User: The target is the bacterial addiction module toxin RelE: MPKWEQAKVYNSFRLLAEFGTLLGMPHARHIQGKLWELRPGGVRLLYFTFENSQFVILHGFRKQTNQTPRLEIEIALRRVQELEET

The starting nanobody, numbered sequentially along the chain, is: EVQLVESGGGLVQPGGSLRLSCAASGRGFSDYNFGWFRQAPGQEREFVALINASGSMIDYSDSAKGRFTISRDNAKNTVYLQMNSLKPEDTGVYFCAANHPRNLIRDYWGQGTQVTVSS

Folding the sequences together gives this model.
């Protein structure tokens, strides 16, 4: 990952940690339920919101369209299930 | 909990200016994060500007940078959005929103104020 892209990801994490779900488009988009998407540059990071205001990054992929592919969502949801089973 | 009421919207010519106000009621105004958001018909609501509780962290959307300024006045329990050099694409309903750093998933929203930029 190039350094300019790393900087955009880091800034998105800073904003998410400070503002939580106030962080919306274009930085973040709601997907379904507690699942959200951070949007730094050409990278997409699916994250889950827990009731203690904990935000967990589940899955990352590169943008190919403006829509989040169903496969990427299902990968993230599987990881949430794994976290909840521990 | 906090209640938010926006005001200051209206009709303005391209190149003009408006100042939006967000009056907050309830306790602990100085503890809340705030943001301004806007929504045009048929579009997703998008962030315009964010300011954290201390005022030390401020962020603007690309479309707002250099033209808009978010500020807060804790004495008046009010958050402002100064909008300069307005363009027709700035037209939309502008919303104020808030959350508390101790519960970043509980957001409070105002009803919105209409801004129309047209010649």
């Amino acid at each position: 990952m190039p350094k300019w892209e790393q900087a955009k990801v880091y800034n998105s994490f800073r904003l998410l940690a400070e503002f939580g779900t106030l962080l919306g488009m274009p930085h973040a988009r709601h997907i379904q339920g507690k699942l959200w998407e951070l949007r730094p540059g050409g990278v997409r990071l699916l994250y889950f919101t827990f009731e203690n205001s904990q935000f967990v990054i589940l899955h990352g992929f590169r943008k190919q369209t403006n829509q989040t592919p169903r496969l990427e969502i299902e990968i993230a949801l599987r990881r949430v299930q794994e976290l909840e089973e521990t | 909990e906090v209640q938010l009421v926006e005001s200051g919207g209206g009709l303005v010519q391209p190149g003009g200016s408006l100042r939006l106000s967000c009056a907050a009621s309830g306790r602990g105004f100085s503890d809340y994060n705030f943001g301004w958001f806007r929504q045009a018909p048929g579009q997703e609501r998008e962030f315009v500007a964010l300011i954290n509780a201390s005022g030390s962290m401020i962020d603007y959307s690309d479309s707002a940078k250099g033209r808009f300024t978010i500020s807060r006045d804790n004495a008046k329990n009010t958050v402002y959005l100064q909008m300069n050099s307005l363009k027709p694409e700035d037209t939309g309903v502008y919303f104020c929103a808030a959350n508390h750093p101790r519960n970043l998933i509980r957001d409070y929203w105002g009803q919105g104020t209409q801004v129309t930029v047209s010649s």

Advisor: Every structure and outcome here is a computational prediction, not a measurement.

User: What happens in the first trial, with F to Y at position 34, P to K at position 101 and D to N at position 107?

Advisor: The design scores above the start and becomes the baseline. In CDR3, N107 keeps the hydrogen bond D107 makes to target T21 and adds one to its backbone, plausibly because an amide can donate as well as accept. Position 34 in CDR1 only grazes target L22 either way, and position 101 has no lasting contact. N107 is the likeliest contributor, but it is not tested alone.

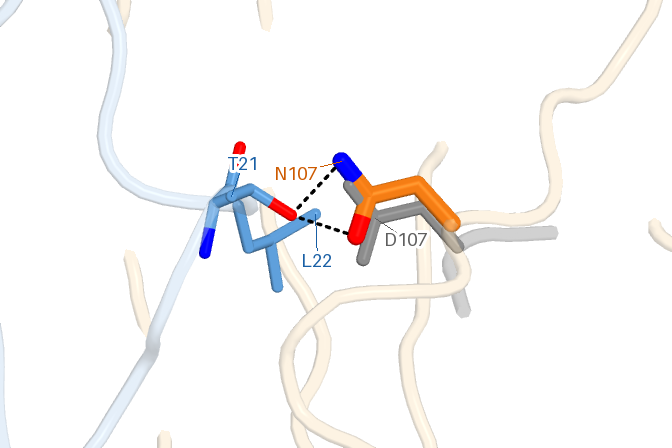
D to N at position 107 beside target T21 and L22, with the old side chain gray, the new one orange and target residues blue. Throughout, dashed lines are the polar contacts of just the one model drawn; the text counts only contacts that most of the models share.

User: What about Y to F at position 34 with N to E at position 107?

Advisor: The score is essentially unchanged, so the baseline stays. E107 still hydrogen-bonds to target T21 but gives up the backbone bond and the packing on L22, while F34 remains peripheral. That suggests the extra bond is not decisive.

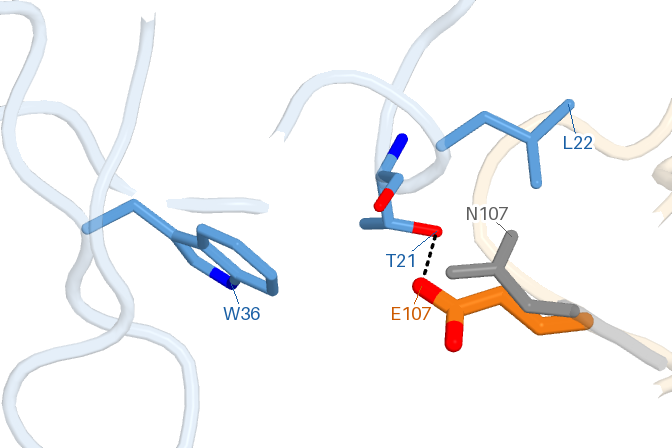
N to E at position 107, with target T21, L22 and W36.

User: In CDR2, how do I to M at position 51 and D to I at position 59 fare?

Advisor: They are predicted to tighten binding and are carried forward. D59 touches target L15 and hydrogen-bonds to H27, whereas I59 packs against L15 and F19. A nonpolar side chain probably suits this greasy helix face better than a charge. Position 51 only brushes target F19, before and after.

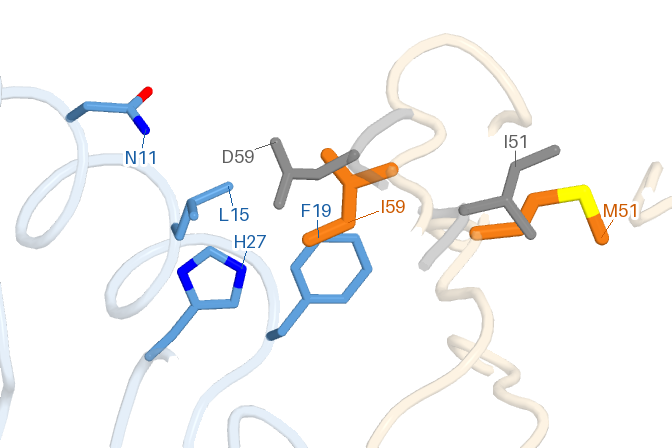
D to I at position 59 and I to M at position 51, with target N11, L15, F19 and H27.

User: And L to Y at position 50 with N to Q at position 107?

Advisor: This scores far below the baseline. No reliable bound arrangement emerges, so the new contacts are unknown. In the baseline, CDR2's L50 nestles against target F19, L22 and L23, where tyrosine may be too bulky, though Q107 could also contribute.

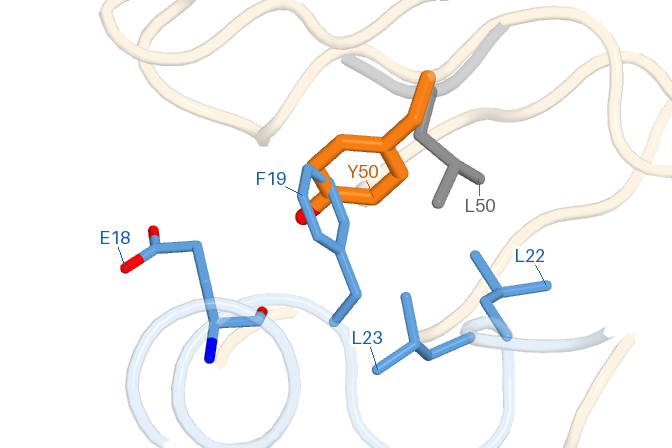
L to Y at position 50, overlaid on the earlier design's pose, with target E18, F19, L22 and L23.

User: What do N to R at position 33 and L to F at position 104 do?

Advisor: Predicted binding weakens. CDR3's L104 lies against target E18, F19, G20, S53 and F55, with its backbone bonded to T21 and S53. F104 shifts toward target L16, T49 and Q54 and loses some of those bonds, and binder N99 loses its bond to target F19. The ring may unseat the loop, although R33, which reaches further along the target helix, could share the blame.

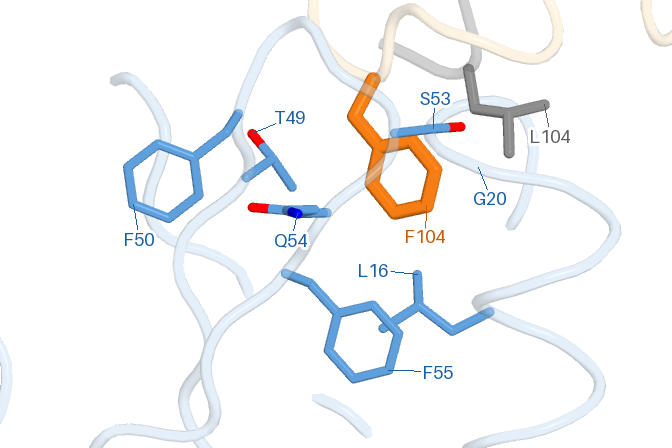
L to F at position 104, with target L16, G20, T49, S53 and F55.

User: Suppose we take N to H at position 52, L to Y at position 104 and R to N at position 106?

Advisor: That scores below the baseline. H52 keeps the contacts of N52 with target E18 and F19, and N106 hardly reaches the target. Y104 gains a bond to the backbone of target A17 but loses the one to S53. Again an aromatic at 104 may fit poorly, though the contacts give no clear cause.

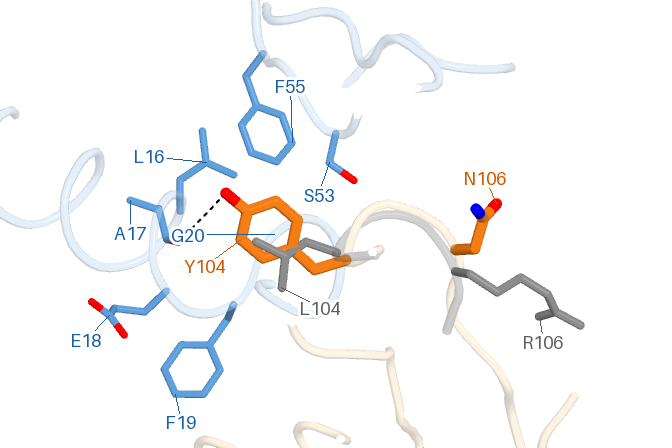
L to Y at position 104 and R to N at position 106, with target A17, E18, F19, S53 and F55.

User: How about N to K at position 52 and I to L at position 59?

Advisor: The pair is predicted to bind more tightly, giving a new baseline. Where N52 hydrogen-bonds to target E18, K52 forms a salt bridge with it and also bonds to its backbone. That pairing probably offsets binder N33 letting go of target E18 and F19. L59 keeps target L15 but leaves F19.

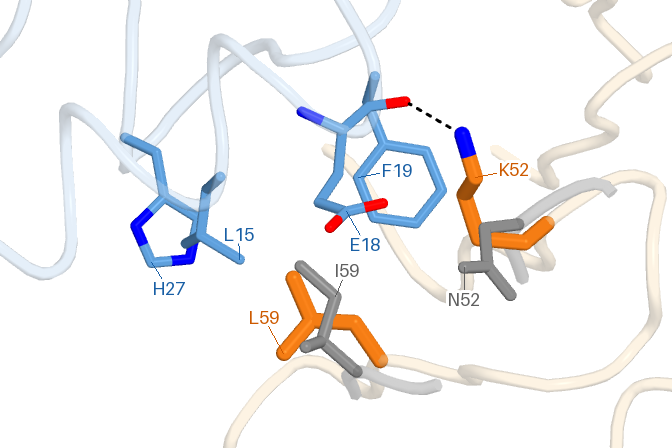
N to K at position 52 and I to L at position 59, with target L15, E18, F19 and H27.

User: What follows from K to N at position 52 and I to G at position 105?

Advisor: The score drops below the baseline. The salt bridge to target E18 disappears, and glycine has no side chain to replace the packing of CDR3's I105 on the target strand residues T49 and F55. Either loss could matter.

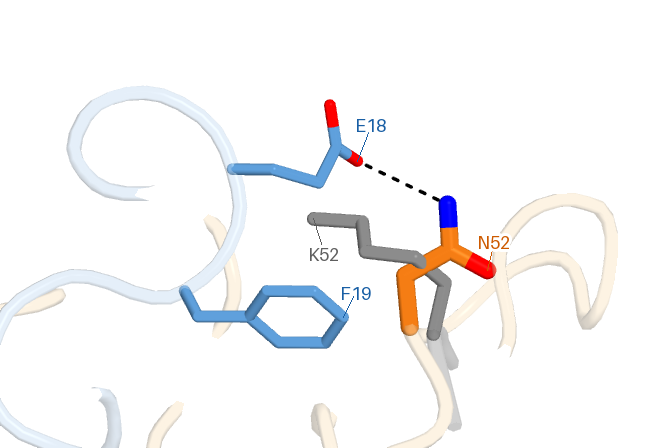
K to N at position 52, with target E18 and F19.

User: And A to W at position 98 with N to I at position 99?

Advisor: The result scores far below the baseline, with no dependable model of the complex. At the base of CDR3, N99 bonds to the backbone of target F19 and touches L22. Isoleucine's side chain cannot make that bond, and tryptophan may crowd the space alanine occupies.

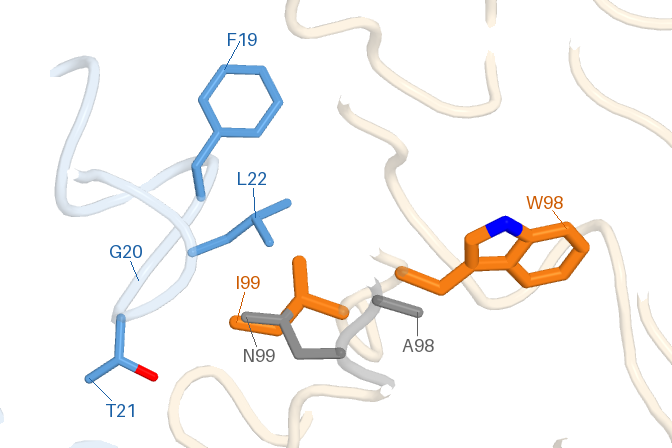
N to I at position 99 and A to W at position 98, with target F19, G20, T21 and L22.

User: What about K to V at position 52 and N to V at position 99?

Advisor: Weaker binding is predicted. Both valines still pack on the target, but the salt bridge to E18 and the backbone bonds to E18 and F19 go. Framework F47 also loses its backbone bond with target M25. Nonpolar contact seems a poor replacement for these polar links.

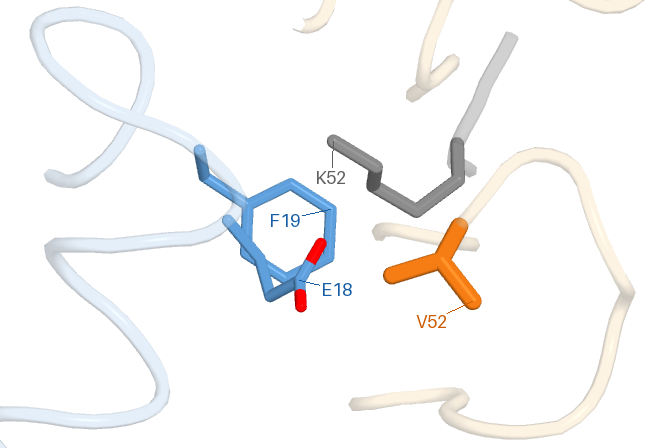
K to V at position 52, with target E18 and F19.

User: How do L to E at position 50 and M to L at position 57 compare?

Advisor: They score below the baseline. Both positions keep their neighbours: target F19 and L22 for 50, and E18 and F19 for 57. The likely cost is burying the charge of E50 against nonpolar side chains, though L57 is not tested separately.

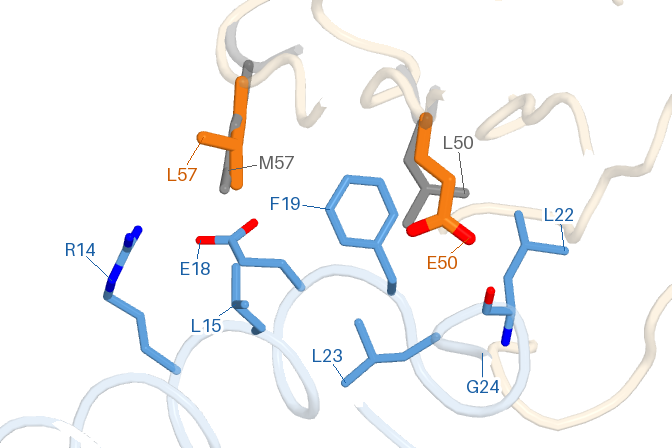
L to E at position 50 and M to L at position 57, with target E18, F19, L22 and L23.

User: What happens with I to Q at position 105 and R to D at position 106?

Advisor: This design scores above the baseline and replaces it. Q105 retains isoleucine's packing on target T49 and F55 and adds hydrogen bonds to E51 and the backbone of S53, so a long polar side chain seems to suit this edge. R106 scarcely touches the target, while D106 sits near the like charge of target E51, making Q105 the more plausible source of the gain.

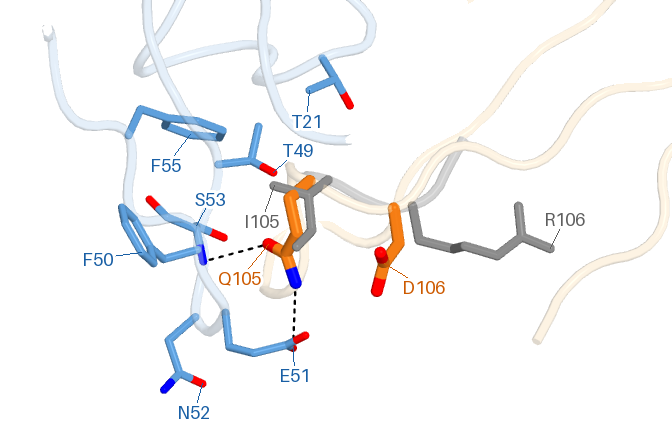
I to Q at position 105 and R to D at position 106, with target T49, E51, S53 and F55.

User: And L to Y at position 50, K to R at position 52 and L to I at position 59?

Advisor: Binding is predicted to be much weaker. Y50 bonds to the backbone of target G24 but loses leucine's contact with L22. R52 keeps the salt bridge to target E18 without the backbone bond, and I59 still touches L15. Tyrosine at 50 now appears in two large drops, making it the main suspect.

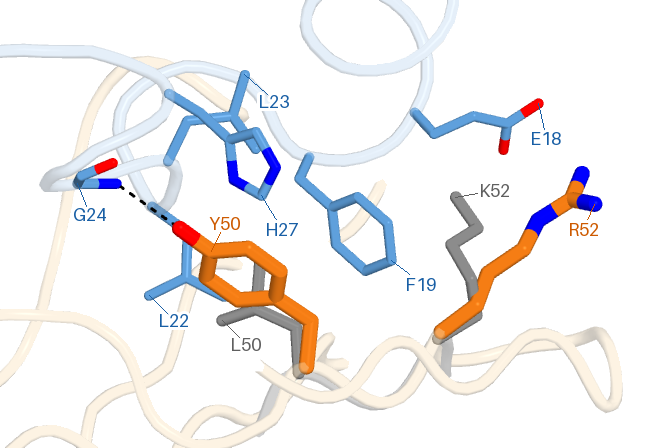
L to Y at position 50 and K to R at position 52, with target E18, F19, L22, L23 and G24.

User: What about L to I at position 59 with N to D at position 99?

Advisor: It scores below the baseline. I59 adds packing on target F19, but D99 loses the bond to that residue's backbone, probably because a carboxylate cannot donate a hydrogen. Binder N107 also loses its bond to the backbone of target T21.

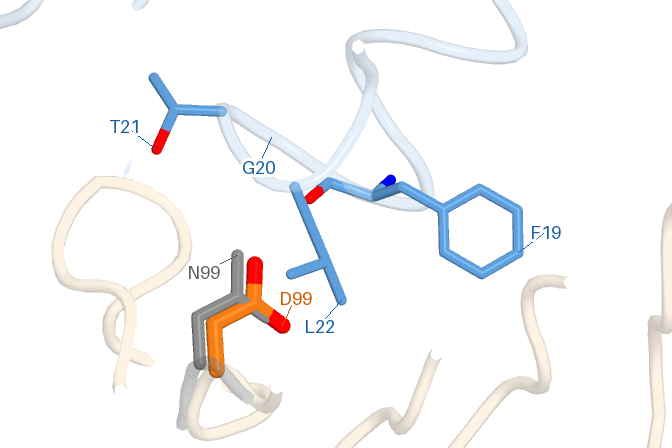
N to D at position 99, with target F19, G20, T21 and L22.

User: How do M to L at position 51 and L to V at position 104 fare?

Advisor: The score falls far below the baseline. V104 keeps leucine's backbone bonds and its packing on target F19, S53 and F55, and L51 remains marginal. The shorter valine may fill the site less well, but the contacts do not explain so large a drop.

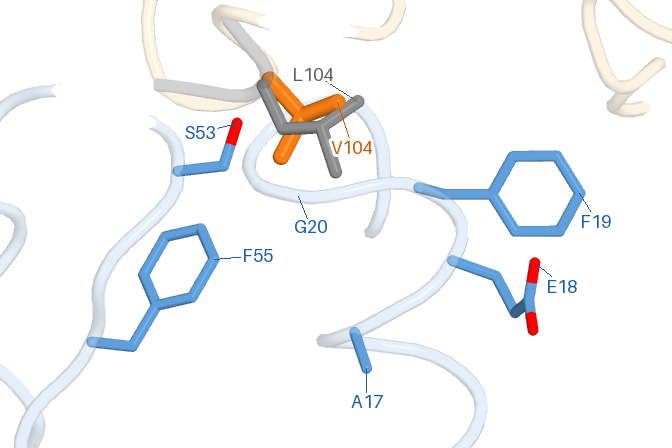
L to V at position 104, with target F19, G20, S53 and F55.

User: And K to N at position 52 with N to Q at position 99?

Advisor: Much weaker binding is predicted. Q99 preserves the bond to the backbone of target F19, but N52 forfeits the E18 salt bridge. Binder F47 also loses its bond with target M25, and L104 its packing on F19, so the longer glutamine may be displacing the interface.

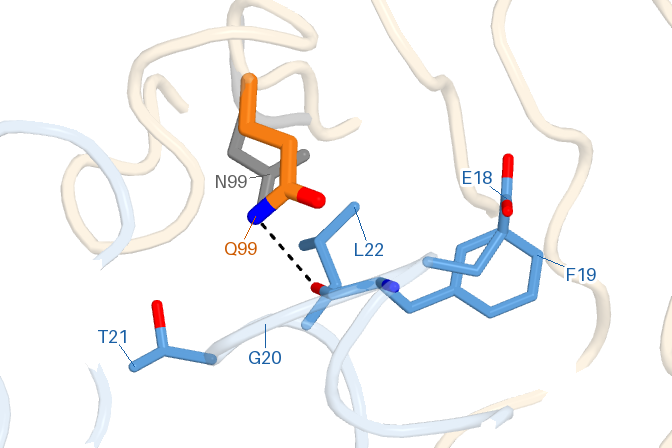
N to Q at position 99, with target E18, F19, G20, T21 and L22.

User: Which design is best overall, and what does this target want?

Advisor: The design from trial 12, which scores far above the start and has a confidently predicted interface: EVQLVESGGGLVQPGGSLRLSCAASGRGFSDYNYGWFRQAPGQEREFVALMKASGSMILYSDSAKGRFTISRDNAKNTVYLQMNSLKPEDTGVYFCAANHKRNLQDNYWGQGTQVTVSS

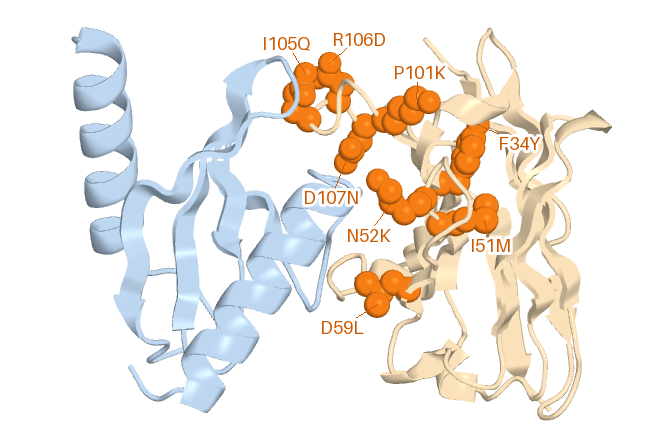
The final complex, with the target pale blue, the binder pale orange and side chains that differ from the start as orange spheres.

The predictions favor nonpolar cover over target L15, F19, L22 and L23, supplied by binder L50, M57, L59 and framework F37, while F47 bonds to the backbone of target M25. Binder L104 fits between target F19 and F55, its backbone bonded to T21 and S53. Around this core they favor well-placed polar groups: K52 for target E18, the short amide of N99 for the F19 backbone, Q105 for E51 and S53, and a hydrogen-bonding side chain at 107 for T21.

They disfavor tyrosine or glutamate at binder position 50, aromatics or valine at 104, glycine at 105, and replacing K52 or N99. Since substitutions always come in groups, these preferences are inferences, strongest where several trials agree.